Biochemist: The target is a DUF2203 domain-containing protein from Candidatus Woesearchaeota.

Target sequence: MKTFSIEQAERLLPSVDKLVRKAQRLRDKVEWILESHEPVVEVNNETGFHLFVTEQVKVNREFHQLYYKLYGVLEKLAELGVIVTDIDEGLIDFPFKMNGREVLLCWQQGEDKLRFWREFDSALDERKPIVDMDELFAEDKRL

Starting minibinder sequence: SDELEELIELAKEKADPESIERLARRFISESDPDRKIDILTALAEAIAKRAEETGSPGDIDLSPELRRYFSRIYGFIRIR

Folding the sequences together gives this model.
């Protein structure tokens, strides 16, 4: 898995923020369609395919257009190497290697720099300030 | 293309496993974004028709390879 330095991750934040905002707008539009129309058939993605079909061909095309665009945005985020932890809350994690172990640099939408990290398998409320680890990060920043 | 339009119409009218499979494979190979959306829309409509005719709406009739492909697209997004 790709890992980041703090500097590399912070250079990506403007691009990540732009993609997250686009994903949020697309997801809202998709949700509005789902709530505004009665499907003839709907099968969620638990079986590997989200099928939403109404009597209106134009609505069906609009749904799949928006859904595919949303997928494209989320795939671009994945290609950058980031983890989309919660698109609604704008929570993105950057894989980081700290003294030979994998941890996550945590970003929340609206933050101008990375301020928190957490253990790879930990919950979000177990985030720790990066400042507590300045000594461990000193050599990383020289890269 | 005339070939794609025929494939779409066949899948929507017959909704049989073979035509659905061919349409799904064309989605993977198609490079034009507007055509890919047309294919996705037609694919959803054909699968929905087959699910109603067979009484098995949760049993999407695609090969395991294709189900894995599309589940990455649809499983990547949590809408409901």
């Amino acid at each position: 898995m790709k890992t980041f330095s703090i500097e590399q991750a912070e250079r990506l934040l403007p691009s990540v923020d732009k993609l997250v905002r686009k994903a949020q707008r697309l997801r809202d539009k998709v949700e509005w369609i789902l709530e505004s129309h009665e499907p003839v058939v709907e099968v969620n993605n638990e079986t590997g395919f989200h099928l939403f079909v109404t009597e209106q061909v134009k609505v069906n095309r609009e749904f799949h257009q928006l859904y595919y665009k949303l997928y494209g945005v989320l795939e671009k985020l994945a290609e950058l190497g980031v983890i989309v932890t919660d698109i609604d809350e704008g929570l993105i994690d950057f894989p980081f290697k700290m003294n030979g172990r994998e941890v996550l640099l945590c970003w929340q939408q609206g933050e101008d720099k990375l301020r928190f990290w957490r253990e790879f398998d930990s919950a979000l409320d177990e985030r720790k300030p990066i400042v507590d680890m300045d000594e461990l990060f000193a050599e990383d920043k020289r890269l | 293309s005339d070939e794609l339009e025929e494939l779409i119409e066949l899948a929507k009218e017959k909704a049989d496993p073979e035509s659905i499979e061919r349409l799904a494979r064309r989605f993977i190979s198609e490079s034009d974004p507007d055509r890919k959306i047309d294919i996705l829309t037609a694919l959803a409509e054909a699968i929905a028709k087959r699910a109603e005719e067979t009484g098995s709406p949760g049993d999407i009739d695609l090969s395991p390879e294709l189900r894995r492909y599309f589940s990455r697209i649809y499983g990547f997004i949590r809408i409901r």

Structural biologist: The structures here are all predictions, and every effect on binding comes from a computed interface score rather than an experiment.

Biochemist: The first design mutates the binder with E45Q and F70L. What do the original residues touch?

Structural biologist: E45, in helix 3, lies against target V53 and hydrogen-bonds to target N60, while F70, in helix 4, rests on target F49. The pair is computed to be unfavorable, so the starting design remains the reference. L70 still meets F49, but Q45 loses the hydrogen bond and only grazes V53 and V57. Either the missing bond or the lost aromatic ring could be responsible.

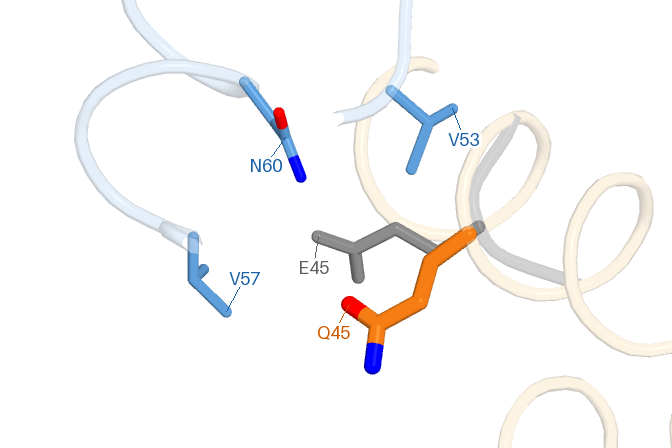
E45Q beside target V53, V57 and N60, with the old side chain gray, the new one orange and target residues blue. Throughout, dashed lines are the polar contacts of just the one model drawn; the description keeps to bonds found in a majority of the models.

Biochemist: What about T41I with I47F, both in helix 3?

Structural biologist: T41 sits against target N60 and R61, and I47 against target F49 and L51. This design is inferior by the score. Both replacements keep those partners, and I41 adds target H64, but binder D34 and E45 lose their hydrogen bonds to R61 and N60. The extra bulk may disturb how the helix sits.

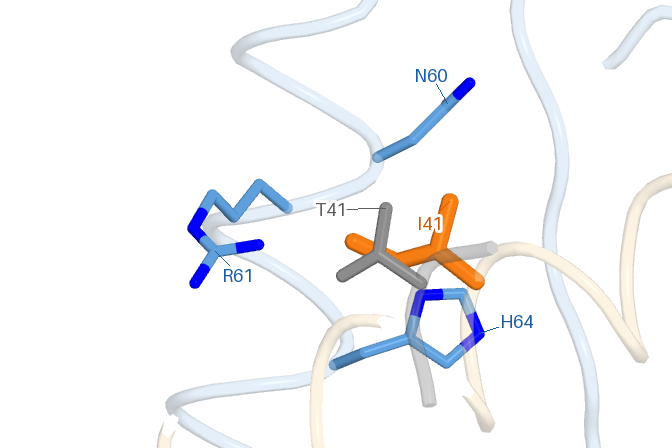
T41I with target N60, R61 and H64.

Biochemist: And I37Y alone, on the same helix?

Structural biologist: I37 nestles against target R61 and Q65. Tyrosine there is computed to be strongly unfavorable, and the complex cannot be modelled with confidence. I suspect the rigid ring is too large for the space.

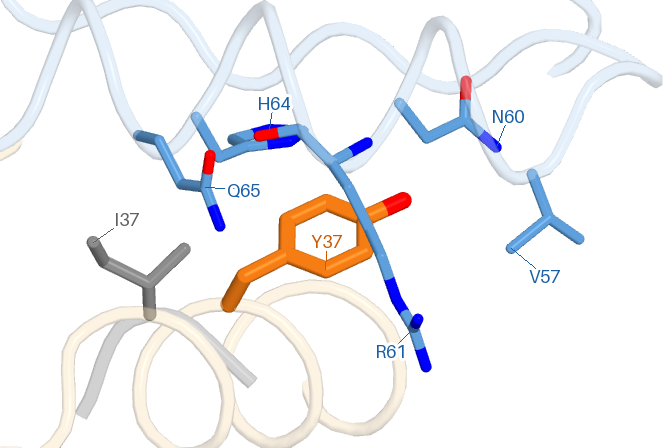
I37Y among target V57, N60, R61, H64 and Q65.

Biochemist: How does I73M fare, in the binder's C-terminal loop?

Structural biologist: I73 leans on target Y71. The mutation is computed to be favorable, and this design becomes the reference. M73 keeps the contact, and binder I79 now also reaches target E31. A flexible, unbranched side chain may help the loop settle against the target.

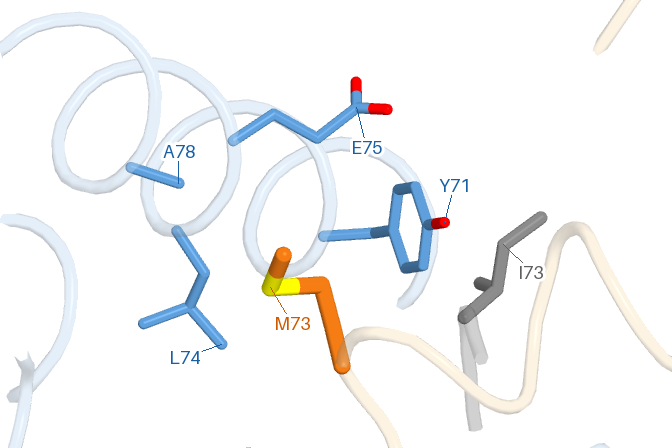
I73M near target Y71, L74, E75 and A78, with the old binder overlaid on the new pose.

Biochemist: Suppose we add T41I and A44L to that.

Structural biologist: T41 contacts target N60 and R61, and A44, a helical turn along, contacts target H64. The result is far inferior by the score, with no reliable binding arrangement. Enlarging neighbors on one face plausibly holds the helix away from the target.

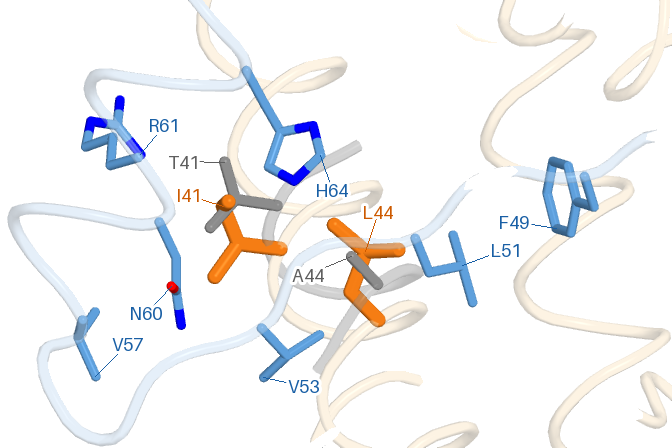
T41I and A44L amid target F49, L51, V53, V57, N60, R61 and H64.

Biochemist: What happens with D34L and R80E?

Structural biologist: In the reference, binder D34 in helix 3 only brushes target R61. The terminal R80 lies against target L34, forms a salt bridge with target E42 and makes a backbone hydrogen bond to target N44. Together the mutations are computed to be highly unfavorable. The new leucine hardly meets R61, E80 has no stable partner, and binder I77 leaves target Y71. Both changes remove a charge complementary to the target, so either could matter.

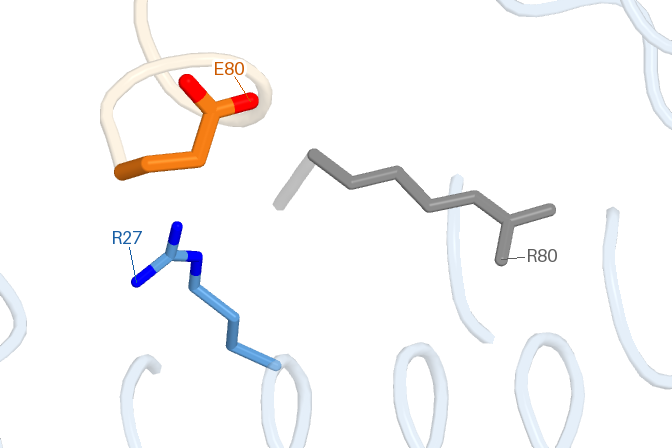
R80E and target R27, with the old binder overlaid on the new pose.

Biochemist: Next is E52K with L62R, which adds positive charge.

Structural biologist: E52 in helix 3 touches target V41, and L62 in the following loop touches target F49. By the score the design is about level, and the reference stays. K52 retains V41, while R62 has no lasting contact. The binder shifts, gaining a salt bridge from its R68 to target E75 but losing contacts such as its M73 with target Y71. Gains and losses may cancel.

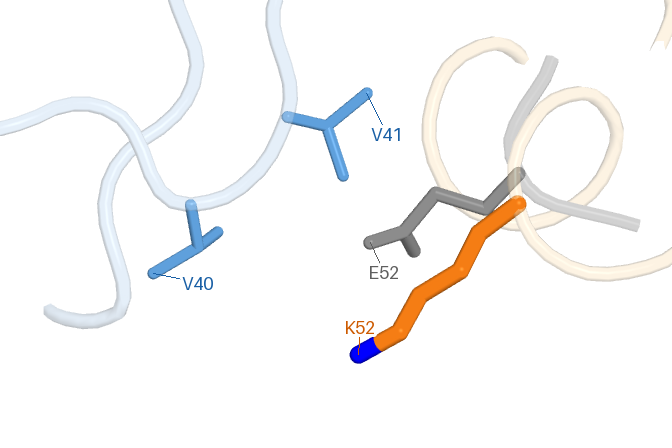
E52K next to target V40 and V41.

Biochemist: What does E65P do in helix 4?

Structural biologist: E65 has no consistent contact with the target. The mutation is computed to be unfavorable. Proline makes none either, so contacts do not explain the result, though its constrained backbone might alter the helix.

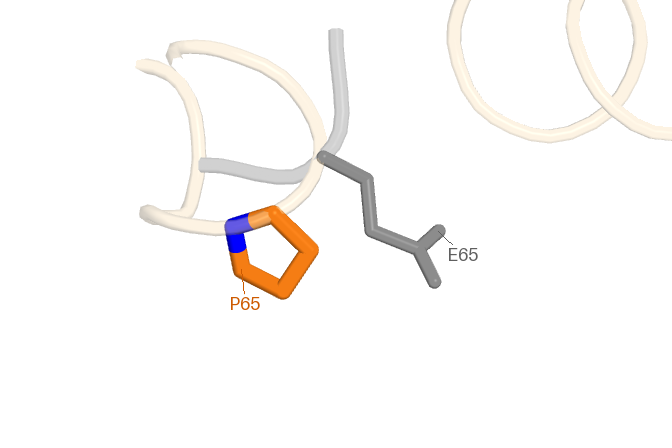
E65P, with no target residue near enough to draw.

Biochemist: And D38L together with S71Q?

Structural biologist: D38 in helix 3 forms a salt bridge with target R61, and the loop residue S71 skims target G48. This design is markedly inferior by the score and yields no trustworthy pose. Leucine cannot pair with arginine's charge, which is a likely cost, but the larger glutamine may contribute.

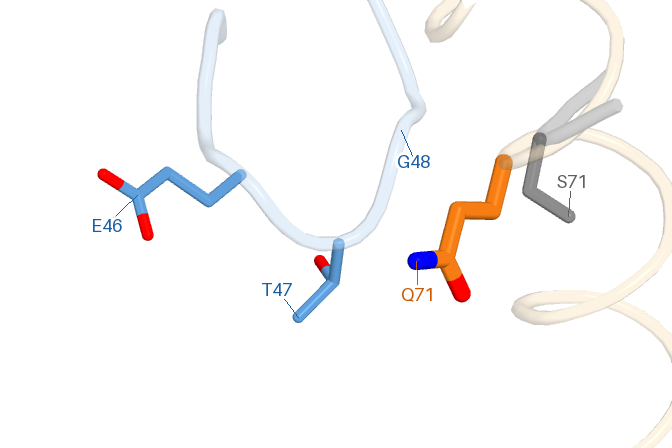
S71Q by target E46, T47 and G48.

Biochemist: How about I47T and R72K?

Structural biologist: I47 packs against target L51. R72, in the C-terminal loop, hydrogen-bonds to target Y71 and forms a salt bridge with target E75. The combination is computed to be unfavorable. Both replacements make only glancing contact with those partners, the pose moves, and binder E45 loses its bond to target N60. Threonine offers less nonpolar surface and lysine fewer hydrogen-bonding options, so both are suspects.

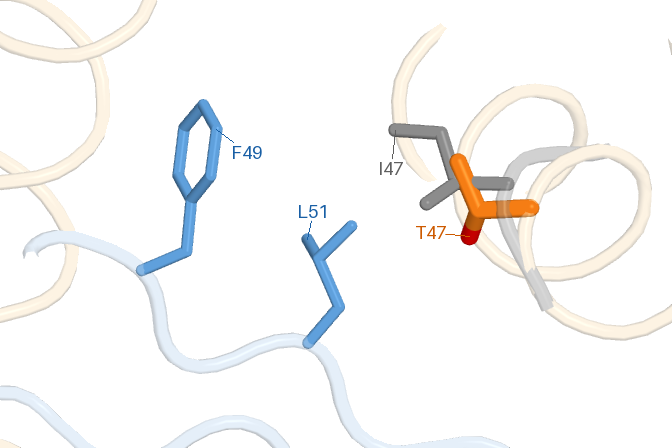
I47T facing target F49 and L51.

Biochemist: Back at position 37, what does I37W give?

Structural biologist: It replaces the isoleucine against target R61 and Q65. Tryptophan is far inferior by the score, again leaving the pose uncertain. With the tyrosine result, that suggests this site lacks room for large aromatic rings.

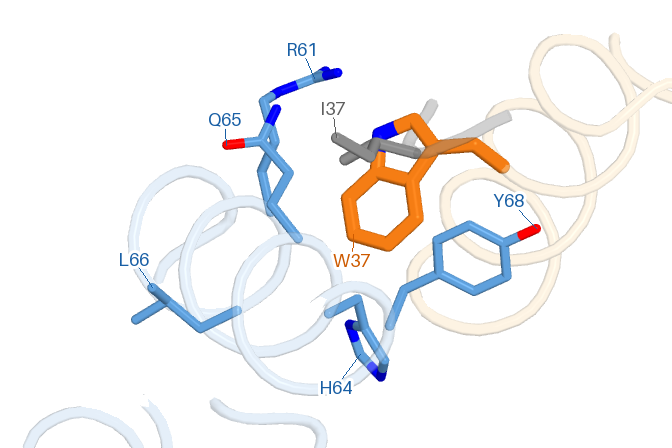
I37W among target R61, H64, Q65, L66 and Y68.

Biochemist: Then consider L40M with R80Y.

Structural biologist: L40 in helix 3 rests on target H64 and Y68, and R80 engages target L34, E42 and N44. These mutations are computed to be unfavorable. M40 preserves its partners, but Y80 finds none, and binder I79 loses target E31. As with glutamate, the tail seems to lose an anchor, although methionine may share the blame.

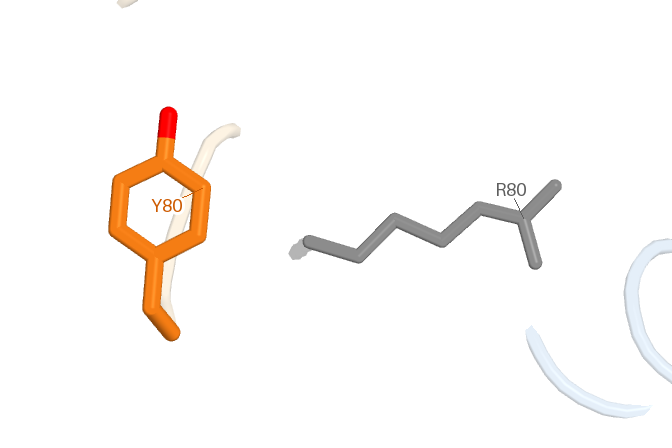
R80Y, with the old binder overlaid on the new pose and no target residue near enough to draw.

Biochemist: What if L40V accompanies A44L?

Structural biologist: Both original residues touch target H64, and L40 also touches target Y68. The design is computed to be very unfavorable, with no dependable pose. Both designs containing A44L behave this way, which hints at crowding, though neither isolates it.

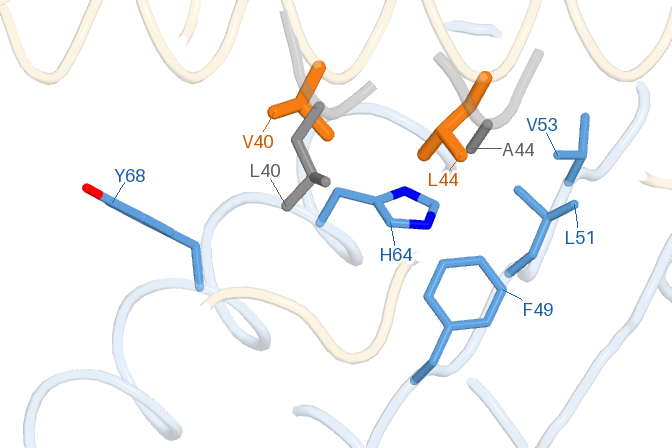
A44L and L40V with target F49, L51, V53, H64 and Y68.

Biochemist: How do F27Y and E45L do together?

Structural biologist: F27 in helix 2 contacts target Y68, and E45 hydrogen-bonds to target N60. By the score, this is greatly inferior. Y27 scarcely reaches Y68, L45 trades the bond for packing against target V53, and binder E52, I77 and I79 also lose contacts. As with E45Q, losing the bond to N60 is a plausible cause.

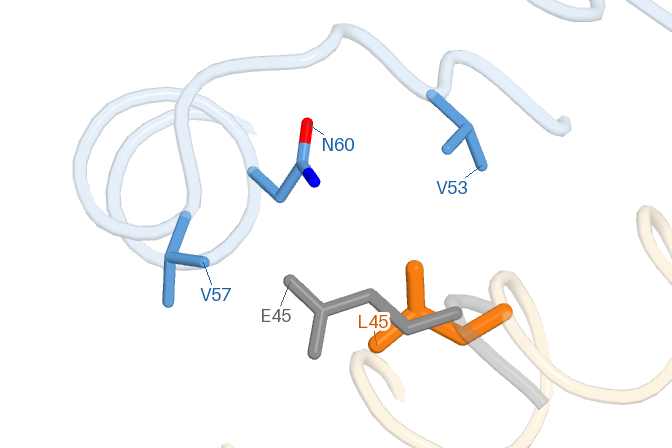
E45L beside target V53, V57 and N60.

Biochemist: And L40M paired with R78W?

Structural biologist: L40 lies on target H64 and Y68, while R78 in the tail makes a backbone hydrogen bond to target R27. The pairing is computed to be unfavorable. M40 keeps its contacts, but W78 exchanges R27 for target H50, and binder I79 leaves target V30. Tryptophan may pull the tail out of place, though L40M could also carry a cost.

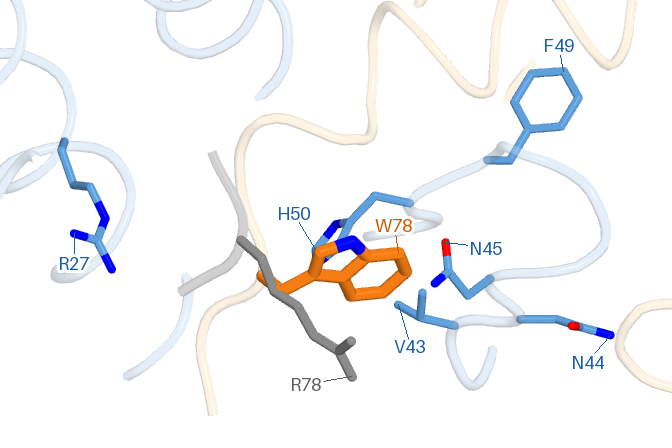
R78W with target R27, V43, N44, N45, F49 and H50.

Biochemist: What about F27Y with P57L?

Structural biologist: F27 contacts target Y68, and P57, in the loop after helix 3, just grazes target V41 and V43. This design is superior by the score and becomes the reference, retaining I73M. Y27 hardly touches Y68, but L57 packs against target V43 and F49. The pose shifts, with binder R67 reaching F49 and binder Y69 hydrogen-bonding to target H64, while binder M73 and I77 leave target Y71. Leucine plausibly covers the hydrophobic patch better than proline, but neither mutation appears alone.

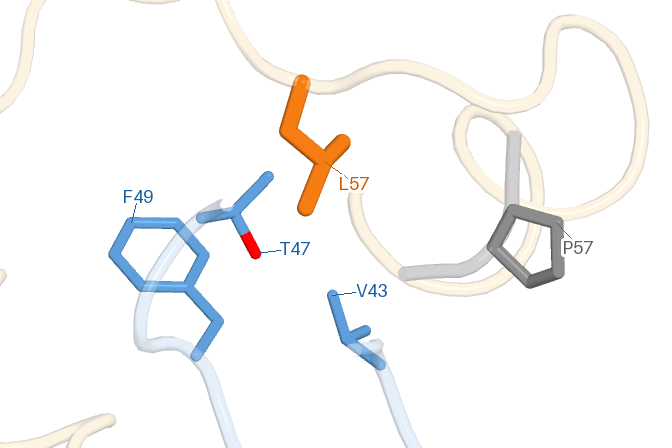
P57L by target V43, T47 and F49, with the old binder overlaid on the new pose.

Biochemist: On that background, what does R72S do?

Structural biologist: R72 now has no steady partner on the target. The mutation is computed to be roughly neutral and is not kept. S72 hydrogen-bonds to target Y67, while binder F70 loses its backbone bond to target H50, perhaps an even trade.

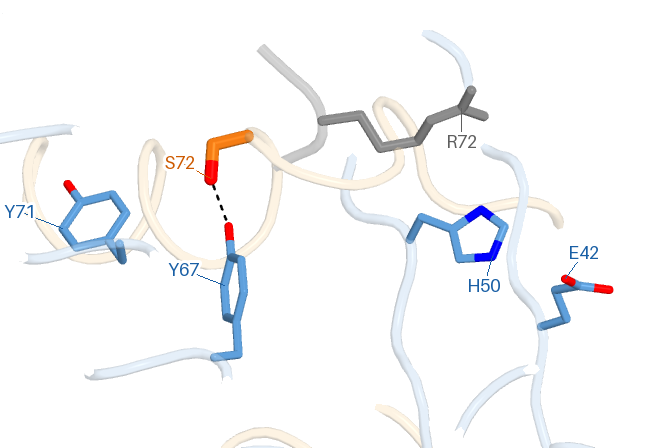
R72S near target E42, H50, Y67 and Y71.

Biochemist: And A44G with M73V?

Structural biologist: A44 touches target H64, and M73 has no persistent contact in this pose. The design is comparable by the score, so the reference stands. G44 only skims target L51 and V53, while V73 packs against target Y67 and makes a backbone hydrogen bond to it. That gain might offset the lost methyl group.

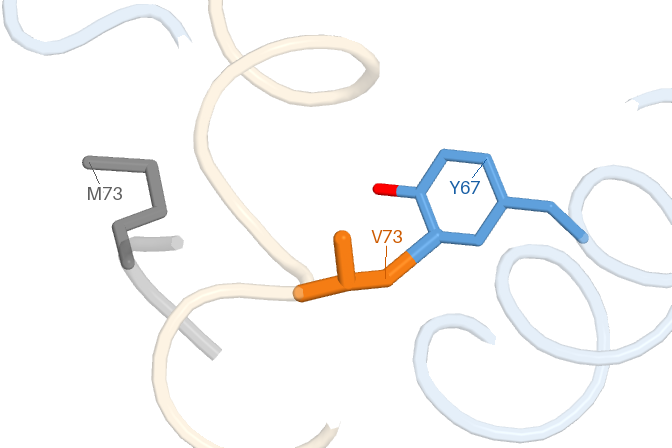
M73V and target Y67, with the old binder overlaid on the new pose.

Biochemist: Which design is best overall?

Structural biologist: The one carrying F27Y, P57L and I73M. It is far superior to the start by the score, and its interface is predicted with confidence.

Its sequence is: SDELEELIELAKEKADPESIERLARRYISESDPDRKIDILTALAEAIAKRAEETGSLGDIDLSPELRRYFSRMYGFIRIR

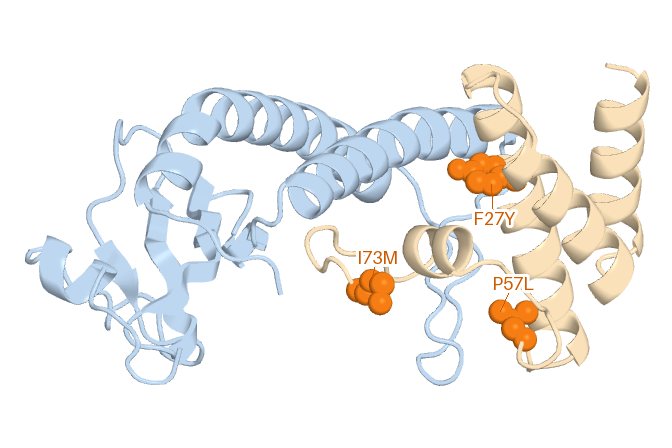
The final complex, with the target pale blue, the binder pale orange and side chains that differ from the start as orange spheres.

Biochemist: So what does this target want from a binder?

Structural biologist: The predictions favor a closely fitting helix 3. That means acidic D34 and D38 for target R61, E45 to hydrogen-bond with target N60, aliphatic I37 and L40 against target Y68, and small residues at 41 and 44 beside target H64. They also favor hydrophobic coverage of target V43, F49 and L51, supplied among others by binder I47, L57, L62 and F70. In the final model, binder Y69 sits among target H64, Y67, Y68 and Y71, binder R68 pairs with target E75, and binder F76 and I77 secure the tail through nonpolar contacts.

The clearest thing to avoid is a large aromatic at 37, and proline at 65 is also disfavored. Paired mutations argue more tentatively against enlarging 41 or 44, removing the acids from 34, 38 or 45, and replacing the arginines at 78 or 80.